# Side-chain swaps in a minibinder against a YqcC-like domain-containing protein

Target, YqcC-like domain-containing protein: MYQQTQAYLNQLSALLKKHEMWQSTPIEAHKLQSQVPFCHDTMAFDQWLQFVFIETIQQLITLEQPLPRNFAIAPMAEMFLVGKAGAEHVIALLSELDAFLGEAND

Starting minibinder: SPEAEALAKHIEQVREFIGFAKQIVENLRPFAEQGNPQVKQLFDALQGEVAASKKSLRELEAMQ

Structure prediction before any mutation:
Amino acid sequence: MYQQTQAYLNQLSALLKKHEMWQSTPIEAHKLQSQVPFCHDTMAFDQWLQFVFIETIQQLITLEQPLPRNFAIAPMAEMFLVGKAGAEHVIALLSELDAFLGEAND
Amino acid sequence: SPEAEALAKHIEQVREFIGFAKQIVENLRPFAEQGNPQVKQLFDALQGEVAASKKSLRELEAMQ
């Protein structure tokens, strides 16, 4: 389970980089102090994927903690990445990840 | 109506996010409390997003 999740995270990072949705510099710490879901008031959704989503799942893998189940990030990506080049590839990968983690055993 | 459908979809997405973020917060909590700075930063960010999302959810539900 962890190995396949790590593979999805690696593929997601590669897709974000390929489609110029990856920030090479650290995010400013105050942008993580958002008052709305997905830090939508302080950062773009692709930055949220990079600095929050990928990082939190990576920490769970590293710490051997239970991964989240029964969630759907792909619909949010559909909503927030409308019109971005390469969005369809990111959305498809997130749909695969959503399905994989939804099928995972306790 | 399209507006009512869009609102209901938004409410469901916020509910799903809250469930997702709460799972992560609980699993990271012991490590954030142990002082790991990378985990603490993520824990604090997600804990704040849960609180903000709960407030947003109540406001959205009041619009129905």

All structures and effects described here were predicted by a model, and none was checked by experiment.

## N27->F

The first candidate, N27->F, was expected to be a weaker binder than the starting design, which remained the template for further swaps. On binder helix 1, N27 had rested against target P66 and hydrogen-bonded to its backbone. Phenylalanine cannot make that bond, a plausible cause, although the candidate could not be placed reliably on the target.

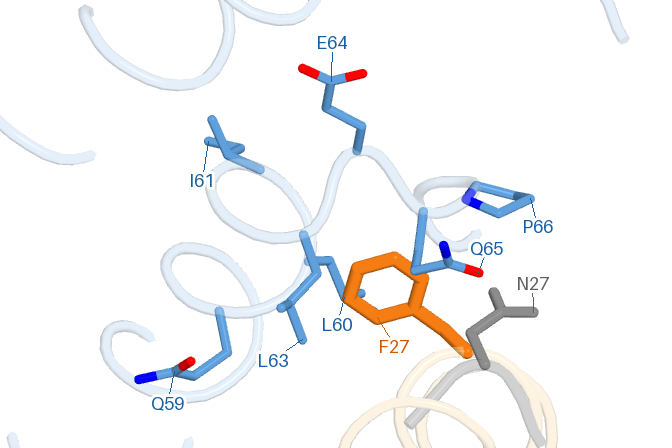
N27->F laid onto the earlier design's pose near target L60, Q65 and P66, with the old side chain gray, the new one orange and target residues blue. Throughout, dashed lines are the polar contacts of just the one model drawn; the discussion ignores those that don't recur across predictions.

## F20->I and A45->F

Pairing F20->I with A45->F was expected to give a weaker binder, so neither was kept. In the template, F20 on helix 1 lay among target F53, P68, F71 and I73, while A45 on helix 2 met target L32. Losing one ring or crowding in another might have hurt, but the modelled complex was too uncertain to say.

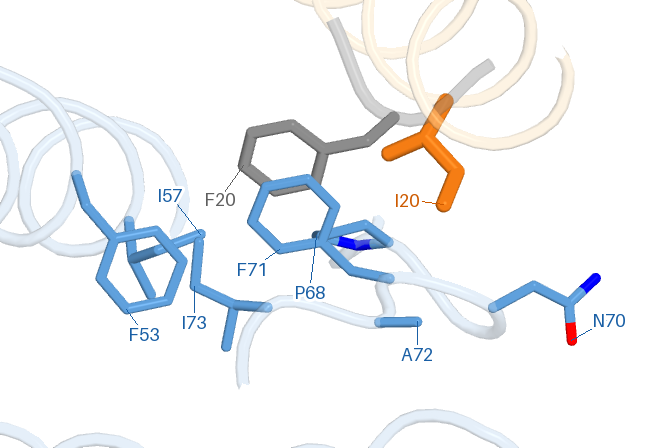
F20->I beside target F53, P68, F71 and I73.

## E16->L

With E16->L, the candidate was expected to be a much stronger binder, and it became the template. This helix 1 glutamate had only grazed target A72, and leucine brushed target N70, F71 and A72. Such light contacts hardly explained the gain, though removing a charge beside a largely nonpolar surface may have helped.

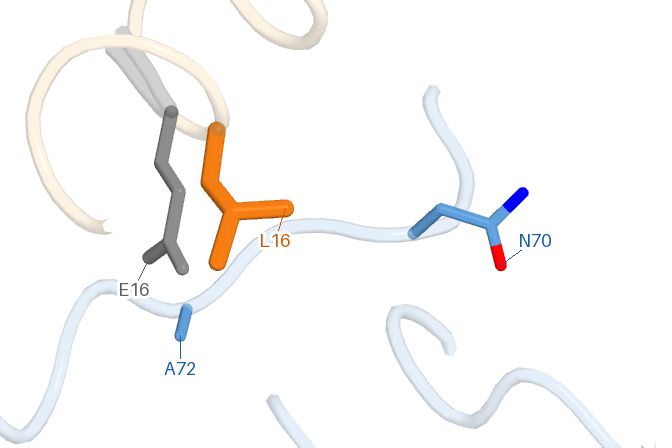
E16->L near target N70 and A72.

## N27->L

N27->L was expected to make a much weaker binder and was dropped. Leucine still touched target P66 and also reached target L60, but the backbone hydrogen bond vanished. Elsewhere, binder L42 shifted from target T56 to Q59, and binder L46 left target V52. Extra nonpolar contact apparently could not replace a well-placed amide.

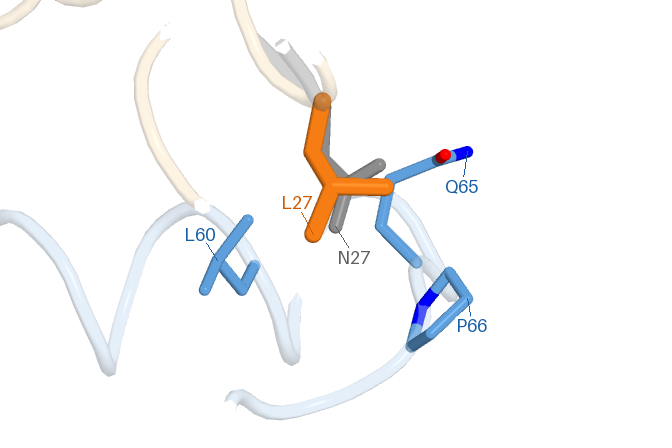
N27->L with target L60, Q65 and P66.

## E49->Y

A much weaker binder was expected from E49->Y on helix 2, so the template stood. Glutamate had sat against target F38 and hydrogen-bonded to its backbone. Tyrosine instead bonded to the backbone of target L32 and touched target C39. The original bond, pairing a carboxylate with a loop backbone, was probably worth more than its replacement.

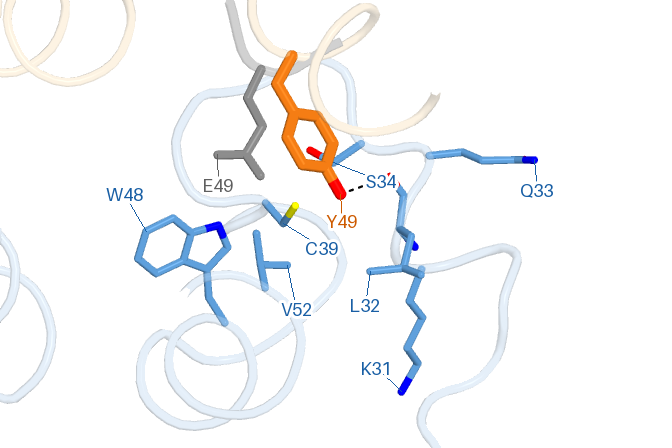
E49->Y among target L32, C39, W48 and V52.

## L16->V and N27->L

The candidate combining L16->V and N27->L was expected to be a much weaker binder and was set aside. It had no dependable modelled position. Valine shortened the side chain facing target N70, F71 and A72, but N27->L had already been costly alone, so valine's share remained unknown.

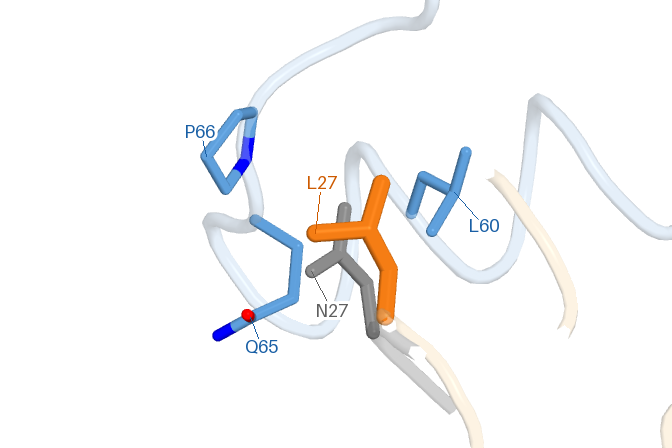
The N27->L swap of this pair, near target L60, Q65 and P66.

## N27->W

Swapping N27->W was expected to yield a much weaker binder, leaving the template unchanged. No trustworthy complex emerged. Tryptophan can donate a hydrogen bond, but its bulky ring presumably could not meet the backbone of target P66 as the compact asparagine had.

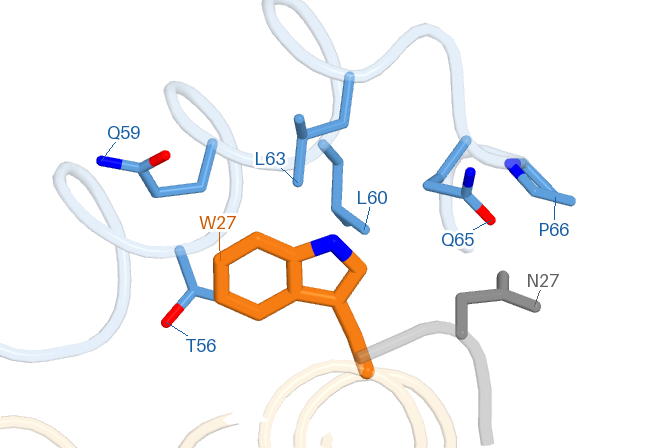
N27->W beside target L60, L63, Q65 and P66.

## I24->S and Q38->K

Together, I24->S and Q38->K were expected to produce a stronger binder, and both entered the template. On helix 1, serine only skimmed target T56, L60 and P68, where isoleucine had been seated. On helix 2, lysine settled against target E55, which glutamine had scarcely reached. Binder L16 gained target F71, and binder F20 gained target I57.

The positive charge may have suited target E55, or the smaller serine may have let its neighbors settle, but neither swap was tried alone. Binder L42 and L46 shifted just as they had with N27->L, so those shifts were a poor guide to the outcome.

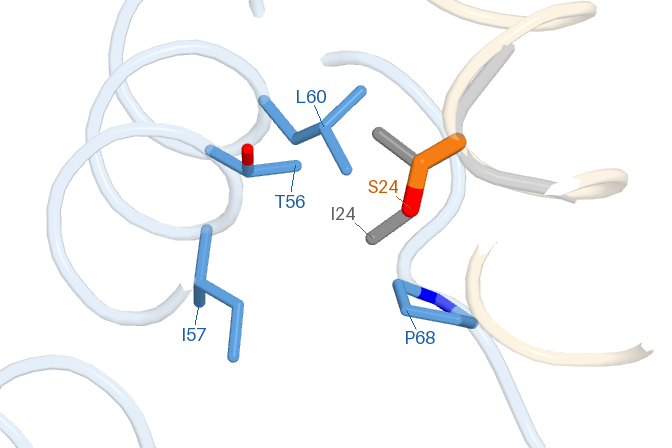
I24->S facing target T56, I57, L60 and P68.

## S56->W

The S56->W candidate was expected to be a much stronger binder and took over as the template. Serine, late in helix 2, had made only glancing contact with target P37. Tryptophan spanned the target's loop residues P37 and F38 and its helical M76, M79 and F80. Covering this hydrophobic patch with a broad ring likely drove the gain.

Binder F17, L46 and E49 also picked up target M76, V52 and W48, respectively, although E49 lost a hydrogen bond to the backbone of target C39.

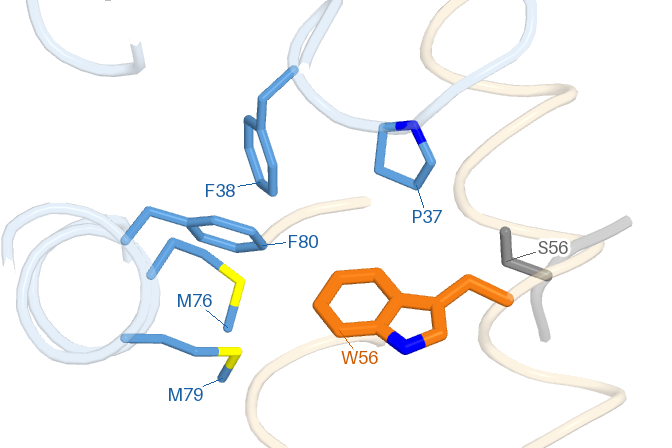
S56->W with target P37, F38, M76, M79 and F80.

## F17->S and W56->L

F17->S plus W56->L was expected to leave a much weaker binder, and the template kept both rings. On helix 1, F17 had contacted target F38, W48, I73 and M76, overlapping the patch under binder W56. Shrinking both probably stripped away much of the hydrophobic interface, but the candidate's placement was uncertain and the two effects could not be separated.

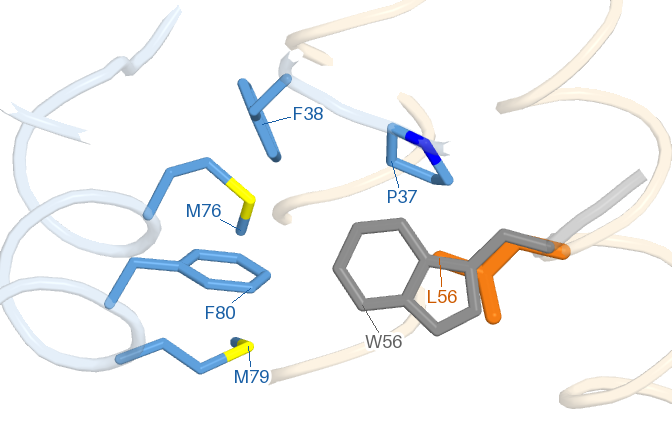
W56->L laid onto the earlier design's pose, near target P37, F38, M76, M79 and F80.

## F20->L

After F20->L, the candidate was expected to be about as strong a binder as the template, which retained F20. Leucine held on to target F53, P68 and F71 while giving up target T56 and I57. A smaller hydrophobic side chain seemed sufficient here.

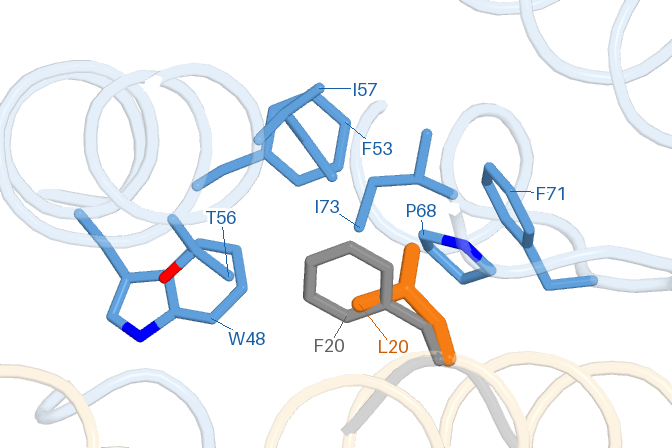
F20->L among target F53, T56, I57, P68 and F71.

## Q41->S

Q41->S was expected to give a comparable binder and was not carried forward. Glutamine on helix 2 had leaned on target L32, which serine hardly reached. That contact appeared to contribute little.

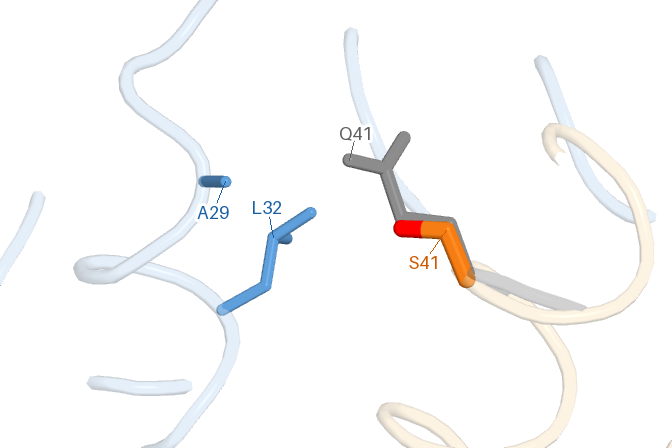
Q41->S near target A29 and L32.

## F31->H

Neither a stronger nor a weaker binder was expected from F31->H, so F31 stayed. Histidine preserved this helix 1 position's contacts with target L63 and Q65 and added a hydrogen bond to the latter. The new bond may merely have replaced bonds to water.

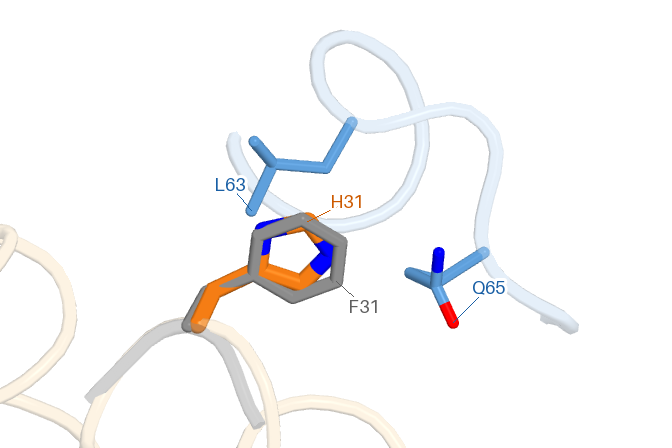
F31->H beside target L63 and Q65.

## E49->Y on the W56 template

On this template, E49->Y was expected to make a much weaker binder and was discarded. Glutamate had touched target P37, F38 and W48, hydrogen-bonding to both the F38 backbone and W48. Tyrosine found no lasting contact. Binder W56 also lost target F38 and M76, and binder L16 lost target A72, suggesting that the glutamate helped hold the wider interface in place.

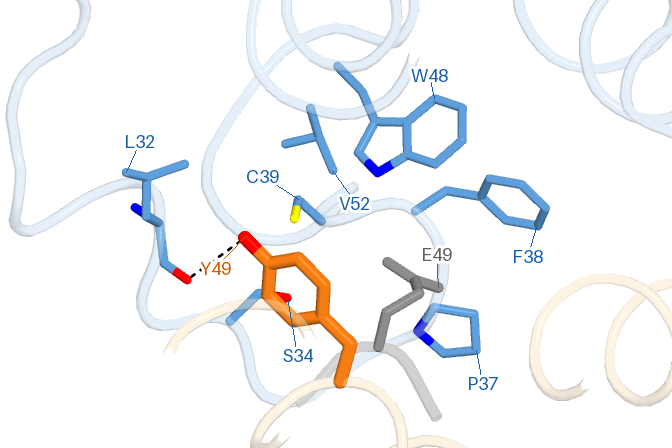
E49->Y with target L32, P37, F38, C39 and W48.

## F31->I

The F31->I candidate was expected to be a similarly strong binder, and the template did not change. Isoleucine met target L63 and Q65 as phenylalanine had. Taken with the histidine result, this suggested a tolerant position with no need for a ring.

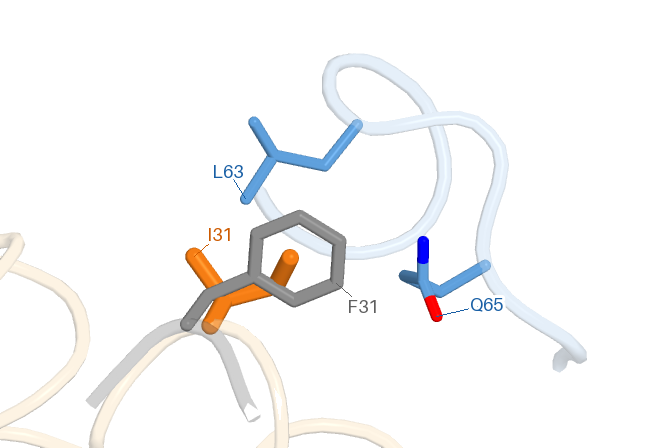
F31->I next to target L63 and Q65.

## S24->Y and A45->V

Combining S24->Y with A45->V was expected to give a much weaker binder, so neither was adopted. Tyrosine pressed against target T56, I57, L60, P68 and F71, and valine reached target V52 as well as L32. Binder E49 regained its bond to the target C39 backbone. However, binder L16, F17 and F20 lost target F71, I73 and T56, respectively. Added bulk at either site may have disturbed the seating of helix 1.

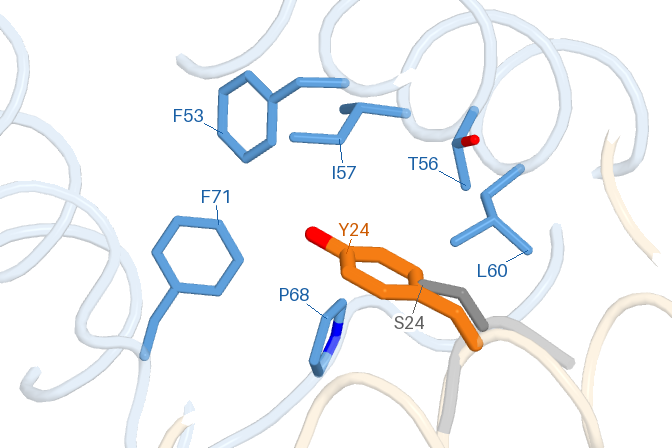
S24->Y among target T56, I57, L60, P68 and F71.

## E16->L, I24->S, Q38->K and S56->W together

The best design overall carried these four swaps and was expected to be a much stronger binder than the start.

Final sequence: SPEAEALAKHIEQVRLFIGFAKQSVENLRPFAEQGNPKVKQLFDALQGEVAASKKWLRELEAMQ

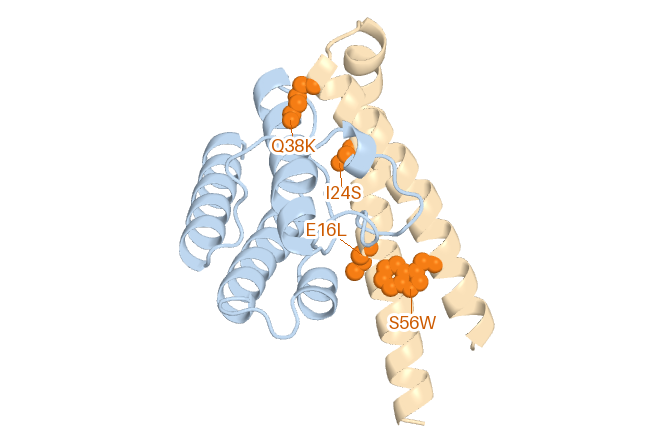
The whole final complex, with the target pale blue, the binder pale orange and side chains that differ from the start as orange spheres.

The predictions favored a hydrophobic binder face: tryptophan at 56 over target P37, F38, M76, M79 and F80, with binder F17 alongside, leucine over glutamate at 16, and phenylalanine or leucine at 20. They also favored two polar anchors, binder N27 for the target P66 backbone and binder E49 for the target F38 backbone and W48. A small serine at binder position 24 was favored jointly with lysine at 38, which formed a salt bridge with target E55 in the final model.

Binder positions 31 and 41 tolerated the swaps tried. The predictions argued against trading either polar anchor for a hydrophobic or aromatic side chain, shrinking 17 and 56 together, or enlarging 45 alongside F20->I or S24->Y.